A nanobody against integration host factor subunit beta

The starting design was a 125-residue nanobody modelled against the beta subunit of integration host factor, a bacterial DNA-bending protein. Its CDR3 loop lay along the end of a target helix, while CDR1, CDR2 and the framework met a neighbouring strand and turn.

Target sequence: MSISKKELIRRIAQRNGQDTKVIETILDDTLEEIYQSLKAGESVNLRNFGTFYIKVYPTSAKFKFNPSQRLRKLFNWSSSYKGDI

Starting design: QVQLQESGGGLVQAGGSLRLSCTTSGFTSNIIAVSWFRQAPGEEREFVGAIYTSDDSTYYADSVKGRFTISRDNAKNTFYLQMNSLKTEDTAVYYCAAHVWGLRGSDDLPLGFYWGQGTQVTVSS

The predicted pose of the binder on its target:
């Protein structure tokens, strides 16, 4: 039901005709940059995917993700769908 | 680390006023919000109010709304709790606390929540 980081890298490398080590380096740096940005109070907005941010309340802080409209449309697929029922 | 020190506590008669100070040091530009809490002996710590540093917006517990005001002086790295119309039930140790963003590329300042040592406020009838 889930894919590993290794499998994700393999698929990206295959799509681009690229060495998996190159893709791994870029992916690792991307994840590290997101981590460092969030730690410092910056939001990370990925167009057509969503925005990662930390929301601070008076007594707590919470990790948040705001999906893009593209992702929200996944929830509305087949809103008229009745299936084989 | 971010350090906070409260001052200005003391004895005051009911109906009186008192202003508490919270002086901050270390990574003060990373402070997101300063909150005030209070705790009477044998009781749980209670949220009093907070101020966000981005826009100076303030929030208060219902028990103190209209009587307490939070403000700050950036030049002095100091936050204030102005307490008016004090009641005997306001007697407590008052703490300031800060939410703080971490530093990029450093483990020396994590994203965190830091507490002061507290100052006693006693309201006599």
């Amino acid at each position: 039901m889930s894919i590993s980081k290794k499998e994700l890298i393999r698929r990206i490398a295959q799509r681009n005709g690229q060495d998996t080590k190159v893709i791994e380096t870029i992916l690792d740096d991307t994840l590290e940059e997101i981590y460092q940005s969030l730690k410092a109070g910056e939001s990370v907005n990925l167009r057509n995917f969503g925005t990662f941010y930390i929301k601070v309340y008076p007594t707590s802080a919470k990790f948040k993700f705001n999906p893009s409209q593209r992702l929200r449309k996944l929830f509305n697929w087949s809103s008229s769908y009745k299936g084989d029922i | 680390q971010v350090q906070l020190q409260e001052s200005g506590g003391g004895l005051v008669q009911a109906g009186g006023s008192l202003r508490l100070s919270c002086t901050t040091s270390g990574f003060t530009s990373n402070i997101i919000a300063v909150s005030w809490f209070r705790q009477a002996p044998g009781e749980e710590r209670e949220f009093v109010g907070a101020i966000y540093t981005s826009d100076d917006s303030t929030y208060y517990a219902d028990s103190v709304k209209g009587r307490f005001t939070i403000s700050r002086d950036n030049a002095k790295n100091t936050f204030y709790l102005q307490m008016n119309s004090l009641k005997t039930e306001d007697t407590a140790v008052y703490y300031c606390a800060a939410h703080v963003w971490g530093l990029r590329g450093s483990d020396d300042l994590p994203l965190g929540f830091y507490w002061g040592q507290g100052t006693q406020v006693t309201v006599s009838s």

Numbering is sequential along each chain and follows no antibody scheme. The binder's backbone from Gly102 to Ser106 hydrogen-bonded to target Gln36 and Lys39, and its Arg104 formed salt bridges with target Glu33 and Glu42. Binder Ile32, His99 and Trp101 gathered around target Val56, while framework Phe37 and Phe47 covered the target's turn at Pro58 and Thr59. All structures and binding outcomes here were computed, with no affinity measurements behind them.

1. Gly102Asp/Arg104His was expected to weaken the complex relative to the starting design. Besides its salt bridges, binder Arg104 had hydrogen-bonded to target Ser37, and Gly102 had paired backbone to backbone with target Lys39. The variant could not be placed reliably, but a shorter, mostly neutral histidine would probably struggle to engage the target's glutamates.

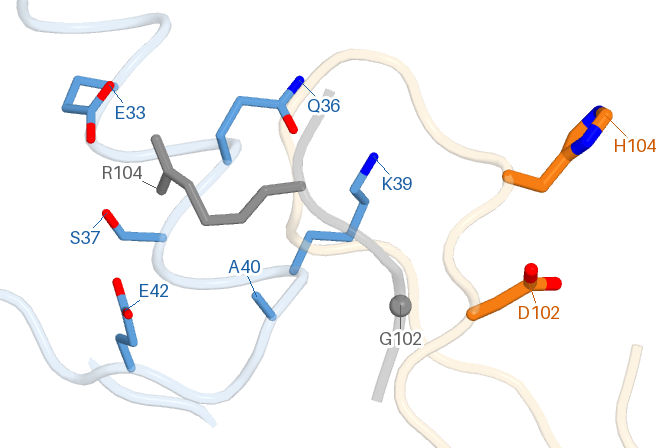
Gly102Asp/Arg104His laid onto the earlier pose, with old side chains gray, new ones orange, and target residues including Glu33, Lys39 and Glu42 blue. Dashes in these pictures mark polar contacts in a single prediction; a bond that most other predictions lack is treated as absent in the text.

2. With Trp101Leu/Arg104Asp, the binder was expected to bind less tightly than the starting design. Its Trp101 had rested against target Ala40, Gly41, Ile54 and Val56. The new pose was uncertain. Leucine offers that patch less surface, and aspartate would bring negative charge toward the target's glutamates, so either change could have contributed.

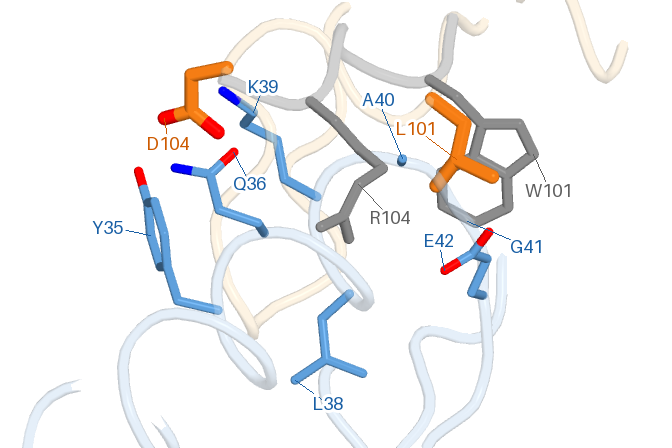
Trp101Leu/Arg104Asp laid onto the earlier pose, near target Gln36, Ala40, Gly41 and Glu42.

3. With Ile32Met/Gly102Phe, the binder likely ranked below the starting design, which remained the best so far. Binder Ile32 had touched target Val56, and Gly102 had bonded to the backbone of target Lys39. No dependable pose emerged, though a bulky ring replacing glycine may have hindered that close approach.

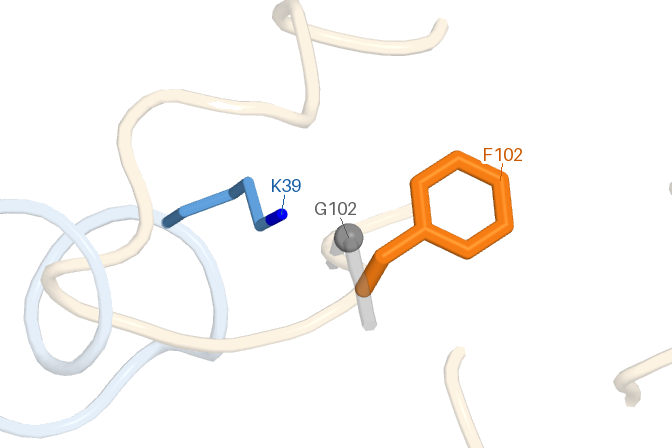
Gly102Phe laid onto the earlier pose beside target Lys39.

4. When introduced into this binder, His99Leu/Arg104Lys improved predicted binding, and both changes were carried forward. Leu99 kept histidine's contact with target Val56 but gave up Thr59 and Ser60. Lys104 retained the salt bridge to target Glu42, losing the one to Glu33 and the hydrogen bond to Ser37. Elsewhere, binder Tyr52 traded its bond to target Val56 for contact with Tyr57, binder Phe113 reached target Thr59, and binder Phe47 left target Pro58. Leucine may have suited the nonpolar valine better, but the contacts did not clearly explain the gain.

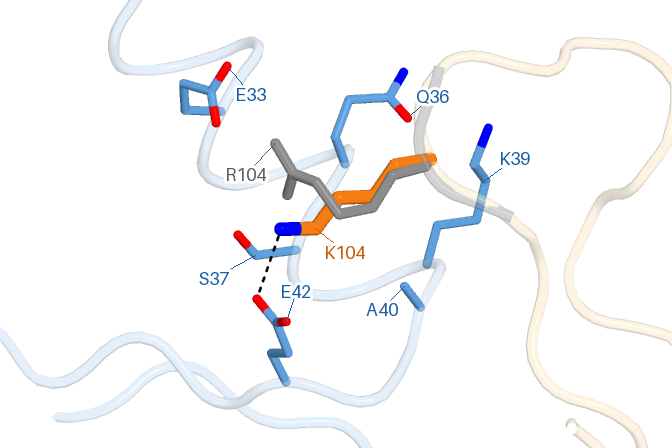
Arg104Lys among target Glu33, Gln36, Ser37, Ala40 and Glu42.

5. Trp101Met/Pro110Trp was expected to weaken the complex greatly compared with the best design so far. Binder Trp101 had covered the target patch from Ala40 to Val56, whereas Pro110 had only grazed target Lys39. Without a trustworthy pose, losing the flat aromatic face and losing proline's restraint on the loop were both plausible causes.

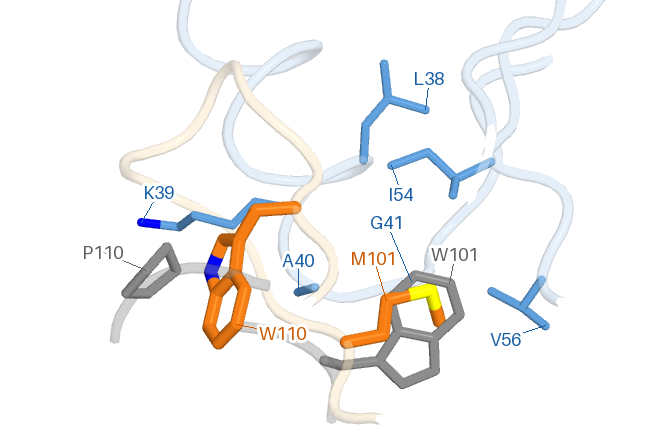
Trp101Met/Pro110Trp laid onto the earlier pose, near target Lys39, Ala40, Ile54 and Val56.

6. With Gly102Glu/Gly105Glu, the binder was expected to bind far less tightly. The glycines had made backbone hydrogen bonds to target Lys39 and Gln36, respectively, and their replacements could not be located with confidence. Glutamates may have strained the loop while adding negative charge near an acidic part of the target.

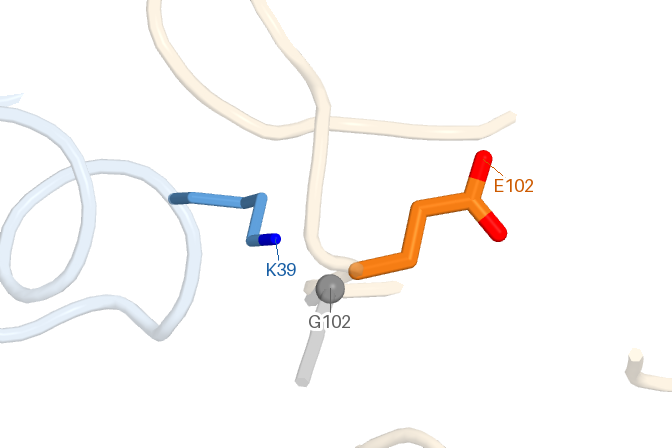
Gly102Glu laid onto the earlier pose beside target Lys39.

7. With Ser35Gln/Gly105His, the binder likely ranked below the best design so far. Its Ser35 had lightly brushed target Pro58 and Thr59, and Gly105 had bonded to target Gln36. Both replacements were larger and may have lacked room, although the resulting pose was too uncertain to show this.

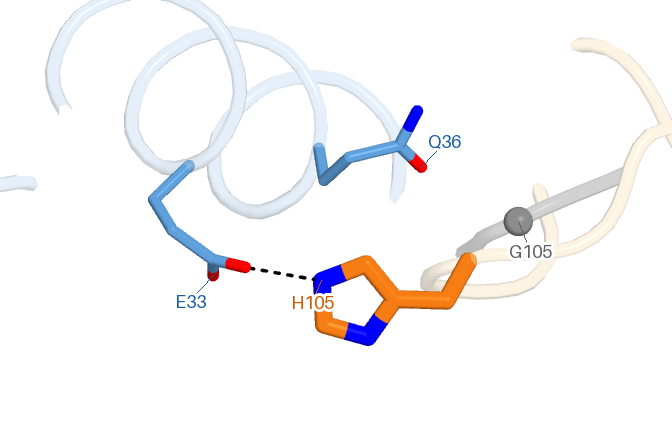
Gly105His with target Glu33 and Gln36.

8. Introducing Leu99Ile/Gly105Ala severely impaired predicted binding. Binder Leu99 had leaned on target Val56, with the Gly105 backbone holding target Gln36, and no reliable arrangement replaced these contacts. Even such modest changes can matter: isoleucine branches closer to the backbone than leucine does, and alanine disfavours some turns open to glycine. Either might have been responsible.

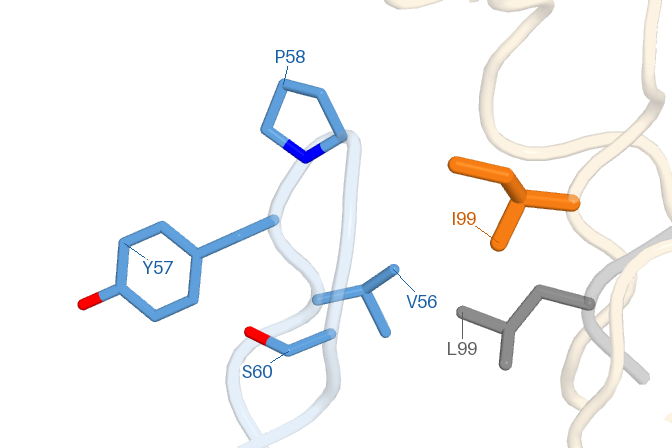
Leu99Ile with target Val56, Tyr57, Pro58 and Ser60.

9. Ser35Trp/Leu99Met was expected to weaken the complex. Binder Ser35 had sat at the edge of target Pro58 and Thr59, and Leu99 against target Val56. The new contacts were unresolved, but tryptophan could have crowded the target's turn, as glutamine may have done earlier. Methionine's share could not be separated.

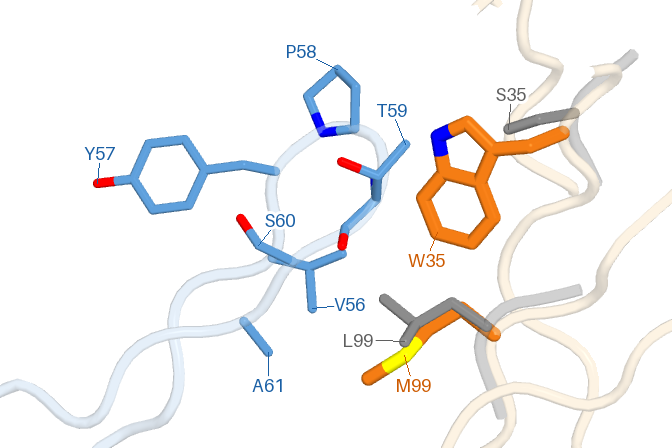
Ser35Trp/Leu99Met along target Val56 through Ala61.

10. With Gly102Asp/Leu103Ile, the binder was expected to bind much less tightly. Both original residues had hydrogen-bonded to target Lys39 through their backbones. The variant had no convincing pose, and adding a side chain at one position and an early branch at the next may have distorted this stretch of CDR3.

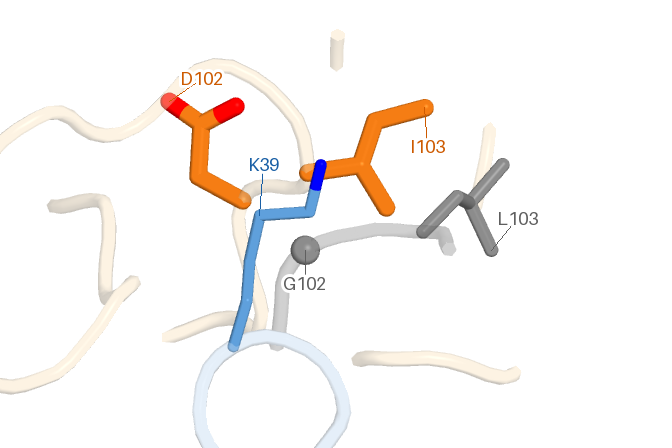
Gly102Asp/Leu103Ile laid onto the earlier pose beside target Lys39.

11. With Leu99Phe/Trp101Phe, the binder likely ranked above the best design so far, and both changes were kept. Phe99 held target Val56 and also reached Ala61, while Phe101 preserved tryptophan's contacts with target Ala40, Gly41, Ile54 and Val56. Binder Phe47 regained target Pro58, and binder Tyr52 left target Tyr57 to touch and hydrogen-bond to Val56, although binder Lys104 lost target Ala40. Together, the phenyl rings probably fitted this nonpolar surface better.

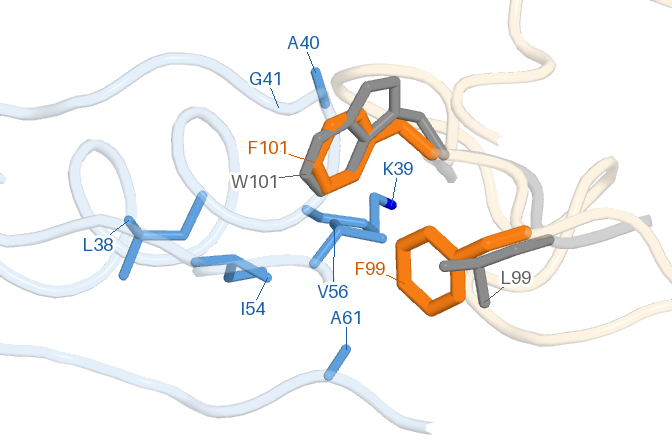
Leu99Phe/Trp101Phe with target Ala40, Gly41, Ile54, Val56 and Ala61.

12. Ser106Arg/Phe113Val was expected to weaken this new complex sharply. The binder's Ser106 backbone had bonded to target Lys39, and its Phe113 had lain against target Thr59 and Ser60. The pose became doubtful. Valine may have been too short to reach the turn, and arginine may have been repelled by the target's lysine.

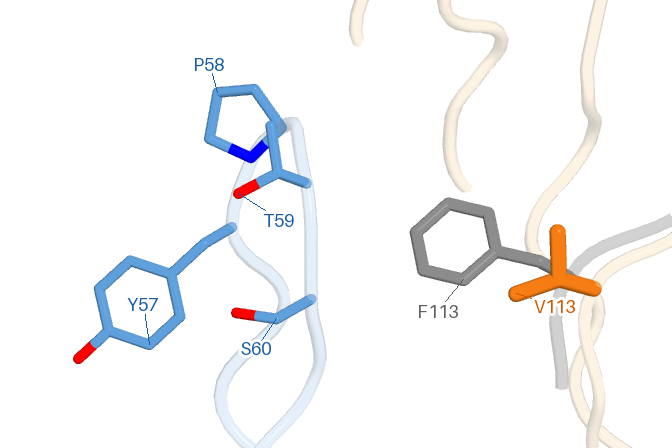
Phe113Val with target Tyr57, Pro58, Thr59 and Ser60.

13. With Phe99Tyr/Phe113Pro, the binder was expected to bind far less tightly. Its Phe99 had contacted target Val56 and Ala61, next to where Phe113 met target Thr59 and Ser60. Neither replacement could be placed securely. Tyrosine might have buried an unpaired hydroxyl, while proline removed an aromatic ring and could have bent the base of CDR3.

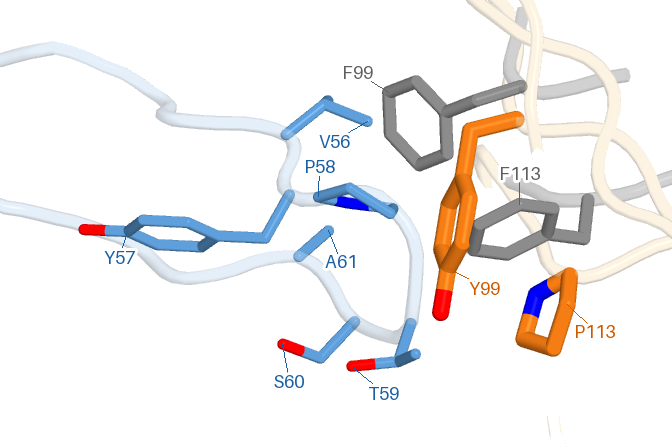
Phe99Tyr/Phe113Pro along target Val56 through Ala61.

14. With Phe99His/Gly102Tyr, the binder likely ranked far below the best design so far. A more polar ring returned to the position facing target Val56 and Ala61, and tyrosine replaced the glycine bonded to target Lys39. Histidine had been compatible with the starting pose, so the lack of a credible pose here cast more suspicion on tyrosine, without isolating it.

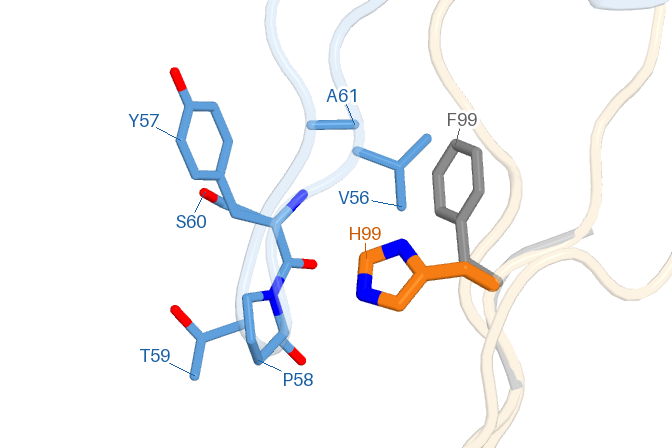
Phe99His laid onto the earlier pose along target Val56 through Ala61.

15. When introduced into this binder, Ala33Val/Lys104Arg improved predicted binding, and both changes were carried forward. Where lysine had bridged only to target Glu42, arginine also reached Glu33, hydrogen-bonded to Ser37 and recovered contact with Ala40. Binder Ala33 had skimmed target Val56, and valine extended that light touch to Tyr57 and Pro58, although binder Tyr52 stopped resting against Val56. Arginine's broad charged head offered a plausible explanation, but valine may also have helped.

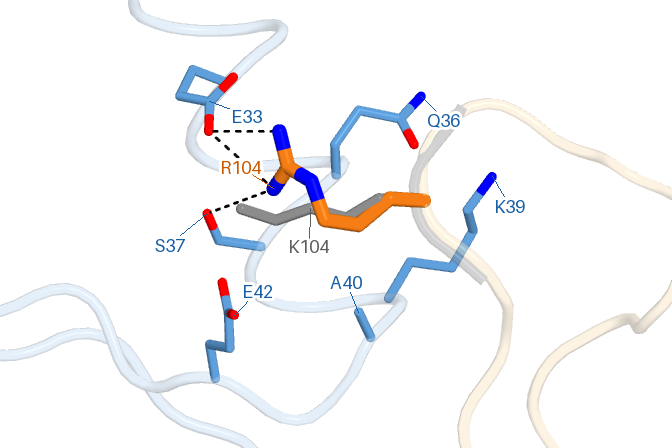
Lys104Arg among target Glu33, Gln36, Ser37, Ala40 and Glu42.

16. Phe99Arg/Phe101Arg was expected to weaken the complex greatly. The binder's rings had together covered target Ala40, Gly41, Ile54, Val56 and Ala61. The arginines had no well-defined placement, and burying their charges against such a nonpolar surface would probably have been costly.

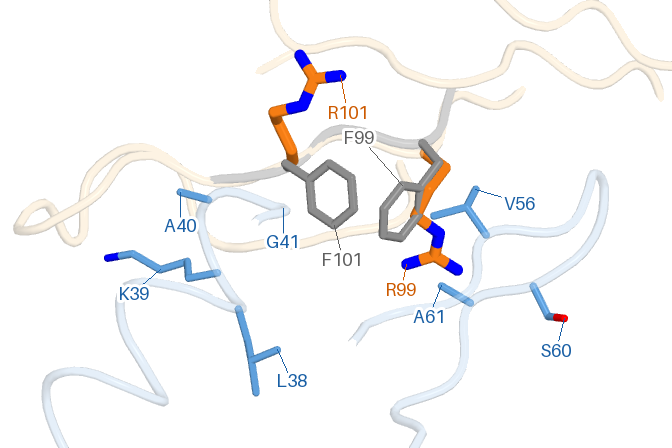
Phe99Arg/Phe101Arg with target Lys39, Ala40, Gly41, Val56 and Ala61.

The best design overall was design 15: QVQLQESGGGLVQAGGSLRLSCTTSGFTSNIIVVSWFRQAPGEEREFVGAIYTSDDSTYYADSVKGRFTISRDNAKNTFYLQMNSLKTEDTAVYYCAAFVFGLRGSDDLPLGFYWGQGTQVTVSS

It differed from the start by Ala33Val/His99Phe/Trp101Phe and ranked far above it in predicted binding, with moderate confidence in the modelled interface.

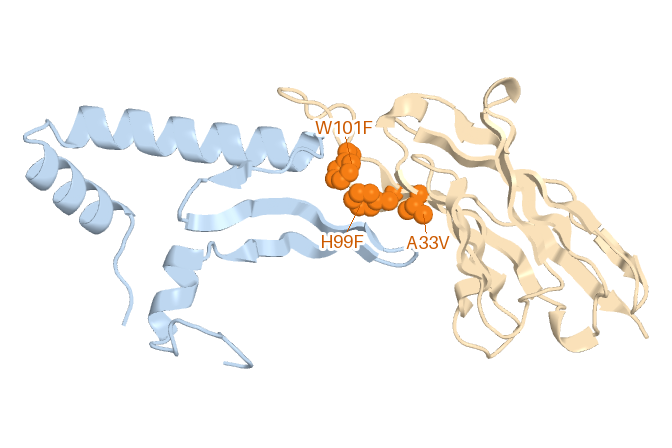
The whole final complex, with the target pale blue, the binder pale orange and the Ala33Val/His99Phe/Trp101Phe side chains as orange spheres.

The predictions favoured a binder that covered the target's nonpolar surface around Val56 with phenylalanines at positions 99 and 101, supported by Ile32 and perhaps Val33. At binder position 104 they favoured a long, positive side chain. Lysine served, but arginine spanned target Glu33 and Glu42 and also bonded to Ser37. Around the target's turn from Pro58 to Ser60, the best design kept aromatic residues at binder positions 37, 47, 52 and 113, and small ones at 35 and 50.

They also favoured preserving the binder's backbone from 102 to 106, with glycines at 102 and 105, so that it could hydrogen-bond to target Gln36 and Lys39. In the final model, that lysine also formed a salt bridge with binder Asp107 and lay against binder Leu111.

The changes to avoid were replacing either glycine, adding bulk at 35, putting arginines at 99 and 101, removing the positive charge at 104, and losing the ring at 101 or 113. Because every design carried paired changes, each of these preferences remained an inference from the series.